The site on recombination protein NinB from Roseobacteraceae posed a mixed chemical problem. Its helices presented small aliphatic and larger aromatic side chains next to an arginine and a loop bearing lysine and aspartate, so a binder had to cover nonpolar surface while accommodating charges of both signs. The binder was a 112-residue nanobody.

Target sequence: MPAIVRITDEATRARAKHWVNIAEPGVTVTFRKPSRTDDQNSKLWAMIGDIRKQKEKHGKDMAADVWKAVFMRACEHEVAFATGLDGEPFPIGFRSSQLSVSQMADLITFIIQWGDEVGIEWSKEAKA

Starting nanobody: EVQLVESGGGLVQAGGSLRLSCVASGIISSLYSVAWYRQPPGNERDWVATITDDKTYYADSVKGRFTVSRDNAKNTLYLQMNSLEPEDTATYYCWDFTPNIWGQGTLVTVSS

Residues were numbered sequentially along each chain, without an antibody numbering scheme. All structures and outcomes were computed rather than measured, each effect coming from a comparison of predicted interfaces. Every mutation was made in the binder, and each variant was built on the running best and compared with it.

The first variant changed serine 33 to glycine in CDR1 and phenylalanine 97 to alanine in CDR3. Ser33 had rested against target Val70, and Phe97 against target Val70, Phe71, Ala74, Phe110 and Trp114. Our model suggested that the pair had little effect on recognition of the target, and the starting design was retained. Gly33 only grazed the target, Ala97 made a backbone hydrogen bond with target Trp114, and binder Tyr32 lost its hydrogen bond to target His77. Binder Trp95 newly reached target Trp67 and Val70, which may have compensated for the missing phenyl ring.

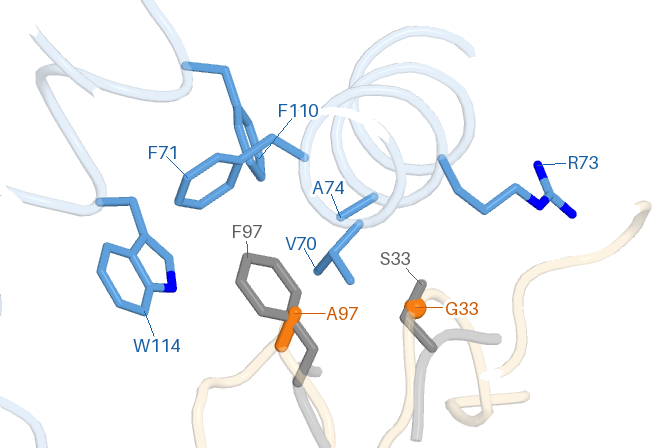
Serine 33 to glycine and phenylalanine 97 to alanine near target Val70, Phe71 and Trp114, with old side chains in gray, new ones in orange and target residues in blue. Throughout, dashed lines are the polar contacts of just the one model drawn; some don't hold up in repeat predictions, and the text doesn't count them.

The second variant changed tyrosine 57 to threonine in CDR2 and asparagine 100 to serine in CDR3. Tyr57 had covered target Val66 and Ala69, and Asn100 had formed a hydrogen bond with target Lys60. With these mutations, the complex was predicted to be less stable, and neither was kept. The binder could not be placed reliably, so no new contacts could be assigned. The shorter side chains may have fallen short of their former partners.

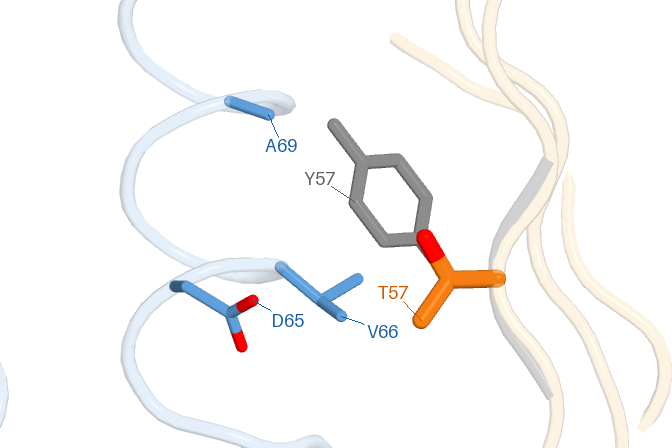
Tyrosine 57 to threonine, overlaid on the earlier design's pose, beside target Asp65, Val66 and Ala69.

At the same positions, tyrosine 57 to lysine and asparagine 100 to arginine replaced the ring over target Val66 and Ala69 and the amide bonded to target Lys60. Under these mutations, the modelled interface became weaker, and the starting design stood. The binding geometry was again uncertain. Loss of the ring and a new positive charge near target Lys60 were both plausible causes.

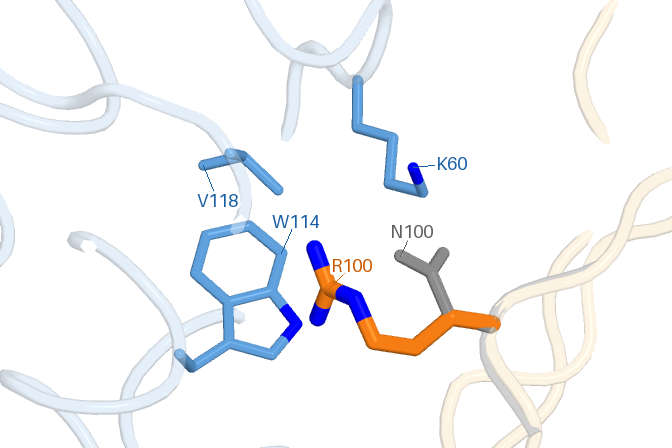
Asparagine 100 to arginine, overlaid on the earlier design's pose, with target Lys60, Trp114 and Val118.

The fourth variant combined tyrosine 32 to glutamate in CDR1 with threonine 52 to tyrosine in CDR2. Tyr32 had lain against target Arg73 and His77, hydrogen bonding to the latter, whereas Thr52 had scarcely reached target Ala69. Predicted recognition was about equal to that of the running best, which was retained. Glu32 formed a salt bridge with target Arg73, and Tyr52 contacted target Ala69 and Arg73. The binder also shifted, gaining framework hydrogen bonds to target Lys60 and Asp61 but losing some packing against that lysine and a salt bridge to target Lys55. Gains and losses may have cancelled.

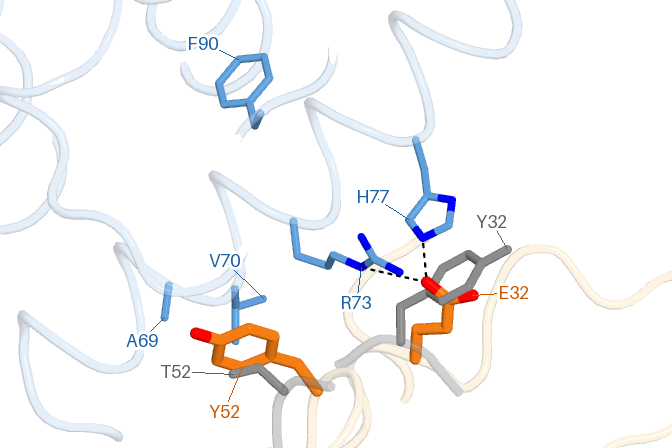
Tyrosine 32 to glutamate and threonine 52 to tyrosine, with target Ala69, Arg73 and His77.

The fifth variant changed only threonine 52 to valine, exchanging a hydroxyl for a methyl group on the side chain that had grazed target Ala69. For predicted binding, this was highly beneficial, and the variant became the running best. Val52 nestled against target Ala69, Val70 and Arg73. Binder Tyr37 gained a hydrogen bond to the backbone of target Asp61, while binder Tyr32 lost its hydrogen bond and Ser33 loosened its contact. Because valine and threonine are nearly the same shape, the gain probably came from placing a compact nonpolar group against the helix without having to strip water from a hydroxyl.

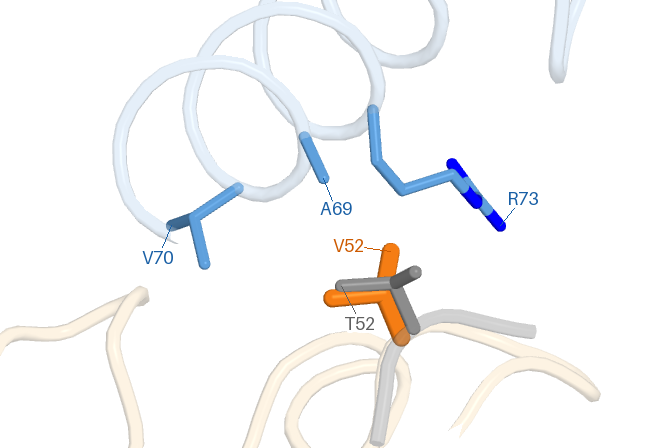
Threonine 52 to valine, with target Ala69, Val70 and Arg73.

With Val52 in place, the next variant changed serine 33 to isoleucine and, in CDR3, tryptophan 95 to glutamine. Ser33 had made only marginal contact with target Val70 and Arg73, and Trp95 had leaned on target Lys60 and Met62. Our model suggested that the pair enhanced recognition, and both mutations were carried forward. Ile33 fitted against target Val70, Arg73 and Ala74, whereas Gln95 merely brushed target Lys60. Among other adjustments, binder Tyr32 regained its hydrogen bond, and binder Trp47 made a backbone hydrogen bond with target Asp61, although binder Asp46 came close to that like charge. Fuller coverage of the helix by isoleucine was a plausible reason, but neither mutation was tested alone.

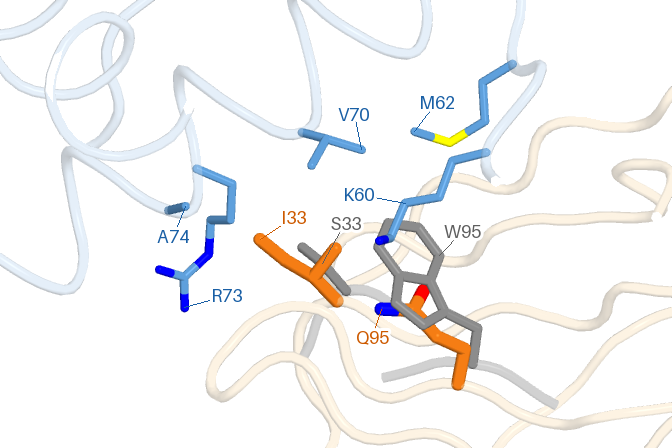
Serine 33 to isoleucine and tryptophan 95 to glutamine, with target Lys60, Met62, Val70, Arg73 and Ala74.

The seventh variant changed isoleucine 33 to aspartate and glutamine 95 to glutamate. Ile33 had covered target Val70, Arg73 and Ala74, and Gln95 had just reached target Lys60. Once the binder acquired both carboxylates, the complex was expected to be less stable, and they were discarded. Asp33 still touched target Arg73 and hydrogen bonded to the backbone of target Ala74, but no longer covered target Val70. Salt bridges appeared between binder Glu95 and target Lys60, and between binder Asp53 and target Arg95. These apparently did not repay the lost nonpolar contact and the cost of desolvating the new charges.

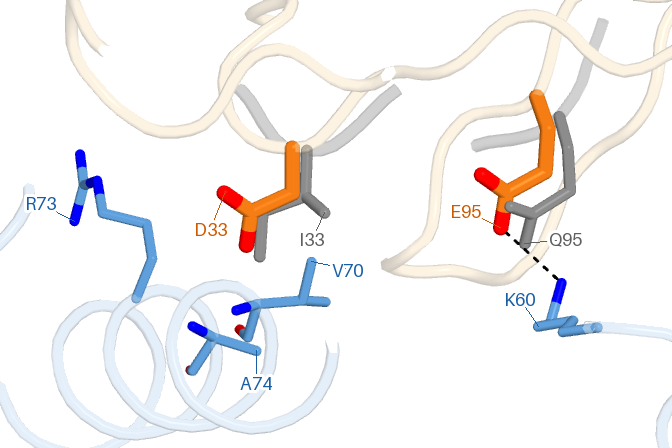
Isoleucine 33 to aspartate and glutamine 95 to glutamate, with target Lys60, Val70, Arg73 and Ala74.

The eighth variant changed tyrosine 57 to leucine and phenylalanine 97 to glycine. Tyr57 had covered target Val66 and Ala69, and Phe97 had by then sat among target Lys60, Trp67, Val70, Phe71, Ala74 and Trp114. Under these mutations, the predicted interface became much weaker, and the running best was unchanged. No dependable binding geometry emerged. Removing both rings probably deprived the binder of anchors on separate parts of the nonpolar surface.

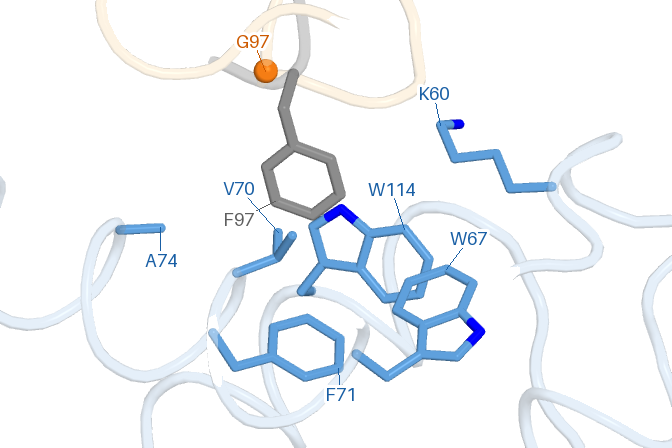
Phenylalanine 97 to glycine, overlaid on the earlier design's pose, among target Trp67, Val70, Phe71 and Trp114.

Tyrosine 32 to histidine was then tested alone, replacing the ring that had touched target Arg73 and hydrogen bonded to target His77. In this variant, computed recognition roughly matched that of the running best, and tyrosine was kept. His32 lay against target Arg73 and hydrogen bonded to it instead. This suggested that the contact with target His77 was replaceable.

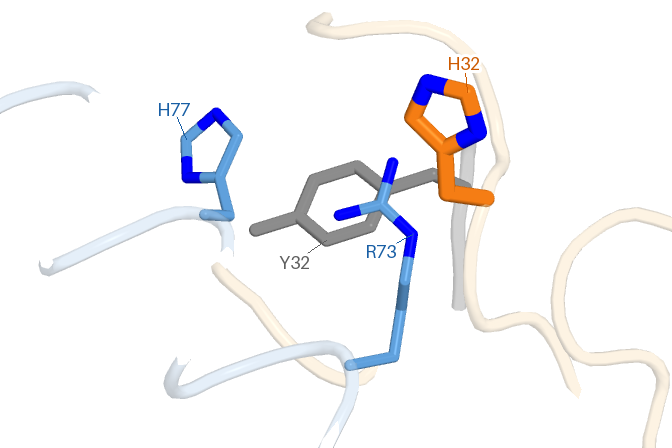
Tyrosine 32 to histidine, with target Arg73 and His77.

The tenth variant paired isoleucine 33 to valine with tyrosine 57 to glycine. Ile33 had contacted target Val70, Arg73 and Ala74, and Tyr57 target Val66 and Ala69. For modelled binding, the pair was very harmful, and it was not adopted. Val33 no longer reached target Ala74, and Gly57 had no consistent partner. The binder shifted, losing the hydrogen bond to target His77 and the salt bridge to target Lys55. Deleting the tyrosine side chain was the larger chemical change, although the shorter valine may also have contributed.

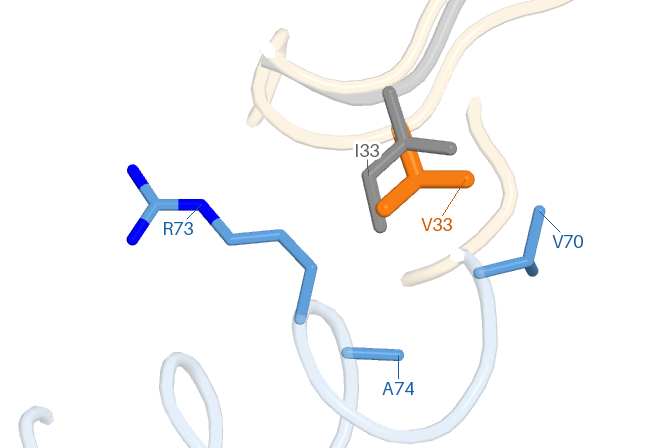
Isoleucine 33 to valine, with target Val70, Arg73 and Ala74.

The next variant changed only phenylalanine 97 to serine, replacing the ring surrounded by target Lys60, Trp67, Val70, Phe71, Ala74 and Trp114. Our model suggested that this severely hindered recognition, and Phe97 was retained. The binder's placement became uncertain, and a small polar side chain presumably could not fill this largely hydrophobic patch. Alanine had been tolerated here in the first variant, but that binder still carried Trp95, which reached part of the same patch. The ring may therefore have mattered more once position 95 was glutamine.

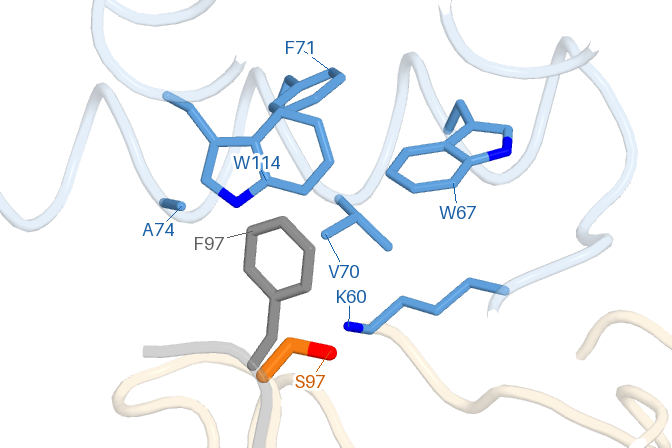
Phenylalanine 97 to serine, with target Trp67, Val70, Phe71, Ala74 and Trp114.

Tyrosine 57 to arginine was also examined alone, at the contact with target Val66 and Ala69. With this mutation, the complex was predicted to be far less stable, and the running best stood. The model did not settle on a trustworthy arrangement. A flexible, charged side chain was probably a poor substitute for a flat ring over these small nonpolar residues.

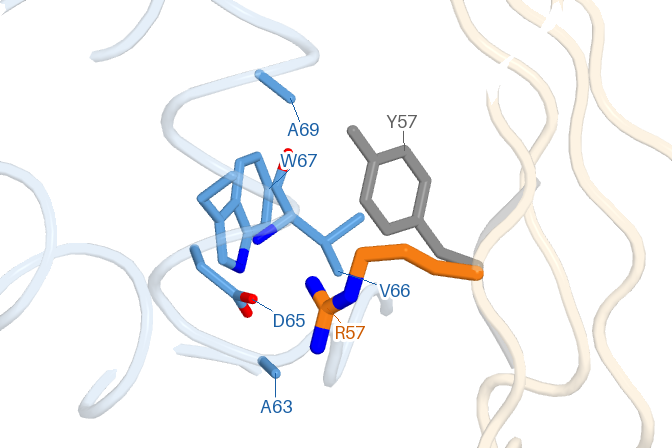
Tyrosine 57 to arginine, overlaid on the earlier design's pose, near target Asp65, Val66 and Ala69.

The thirteenth variant changed threonine 50 to valine in CDR2 and asparagine 100 to leucine. Thr50 had rested on target Val66, and Asn100 had hydrogen bonded to target Lys60. Under these mutations, the computed interface became much weaker, and neither was kept. Val50 only skimmed target Met62, Val66 and Val70, and Leu100 lay loosely near target Lys57, Glu117 and Val118. Binder Gln95 gained a hydrogen bond to target Lys60, but binder Trp102 lost its packing against that lysine, as did binder Tyr57 against target Ala69. Added hydrophobicity seemed of little use without a close fit, though the loss could not be assigned to either mutation.

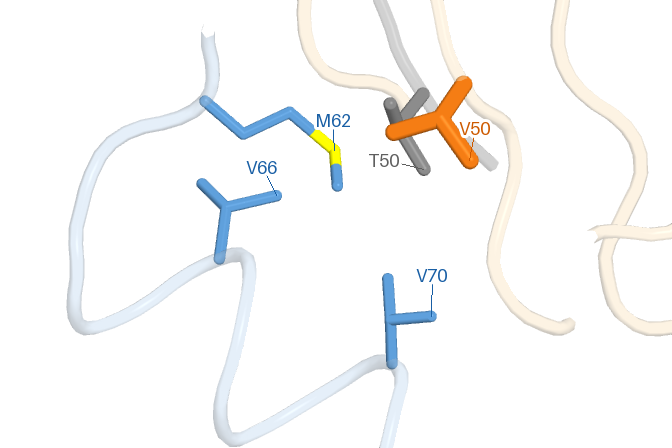
Threonine 50 to valine, with target Met62, Val66 and Val70.

The fourteenth variant changed tyrosine 32 to isoleucine and, in CDR2, aspartate 53 to glutamate. Tyr32 had engaged target Arg73 and His77, and Asp53 had both lain against target Arg73 and formed a salt bridge with it. Predicted recognition was poorer than in the running best, which was retained. Ile32 touched only the arginine, while Glu53 kept the salt bridge without the close packing, and binder Thr50 gained contact with target Met62. The longer acid may have fitted less snugly, or the branched isoleucine may have suited CDR1 poorly.

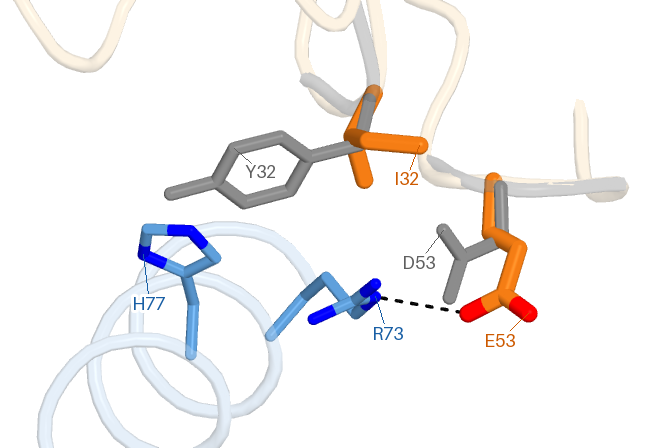
Tyrosine 32 to isoleucine and aspartate 53 to glutamate, with target Arg73 and His77.

Tyrosine 57 to asparagine placed a neutral amide where the ring had covered target Val66 and Ala69. For predicted binding, this single mutation was very harmful, and it was discarded. The complex was too uncertain for contacts to be read. Together with the arginine variant, the result suggested that loss of the aromatic surface, more than any particular charge, caused the decline.

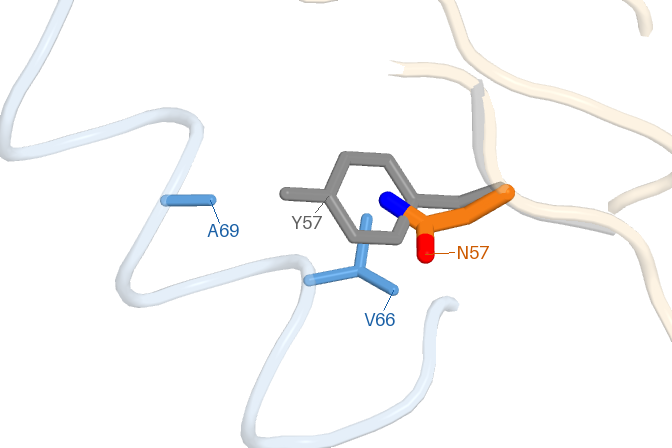
Tyrosine 57 to asparagine, overlaid on the earlier design's pose, with target Val66 and Ala69.

The sixteenth variant changed tyrosine 32 to proline and, in CDR2, aspartate 54 to serine. Tyr32 had contacted target Arg73 and His77, whereas Asp54 had no persistent partner on the target. Our model suggested that the pair enhanced recognition, and the variant became the running best. Pro32 rested against target Arg73 alone, and Ser54 likewise lacked a steady partner, so the contacts did not explain the gain. A stiffer CDR1 or the removal of a negative charge from CDR2 may have helped.

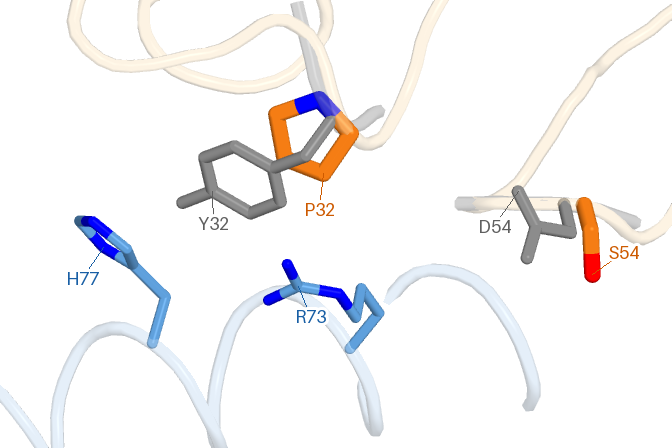
Tyrosine 32 to proline and aspartate 54 to serine, with target Arg73 and His77.

This variant was the best overall, differing from the start by Pro32, Ile33, Val52, Ser54 and Gln95. Its predicted interface was far better than that of the starting design, although it was modelled with only moderate confidence.

Final nanobody: EVQLVESGGGLVQAGGSLRLSCVASGIISSLPIVAWYRQPPGNERDWVATIVDSKTYYADSVKGRFTVSRDNAKNTLYLQMNSLEPEDTATYYCQDFTPNIWGQGTLVTVSS

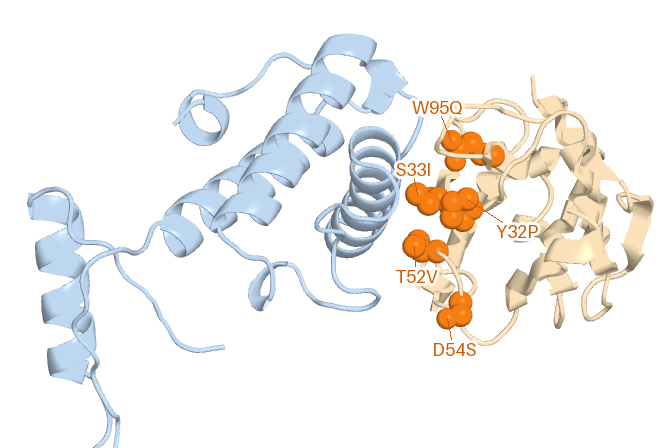
The whole final complex, with the target in pale blue, the binder in pale orange and side chains that differ from the start as orange spheres.

Overall, the predictions favored close nonpolar coverage of the target helix from Val66 to Ala74. Binder Tyr57 supplied an aromatic ring over target Val66 and Ala69, and binder Phe97 supplied another against target Trp67, Phe71 and Trp114. Between them, a compact valine at binder position 52 gave the clearest single gain, and isoleucine at 33 was favored together with glutamine at 95. The best designs retained polar partners for the neighboring charges, binder Asp53 for target Arg73 and binder Asn100 for target Lys60, along with binder Thr50 on target Val66 and the framework aromatics Tyr37, Trp47 and Trp102 against the target loop, although none of these was tested alone. Binder position 32 accepted several side chains that touched target Arg73. The predictions disfavored nonaromatic replacements for binder Tyr57, small residues at 97 once Trp95 was gone, paired acids at 33 and 95, and the combined exchange of binder Thr50 and Asn100 for nonpolar side chains.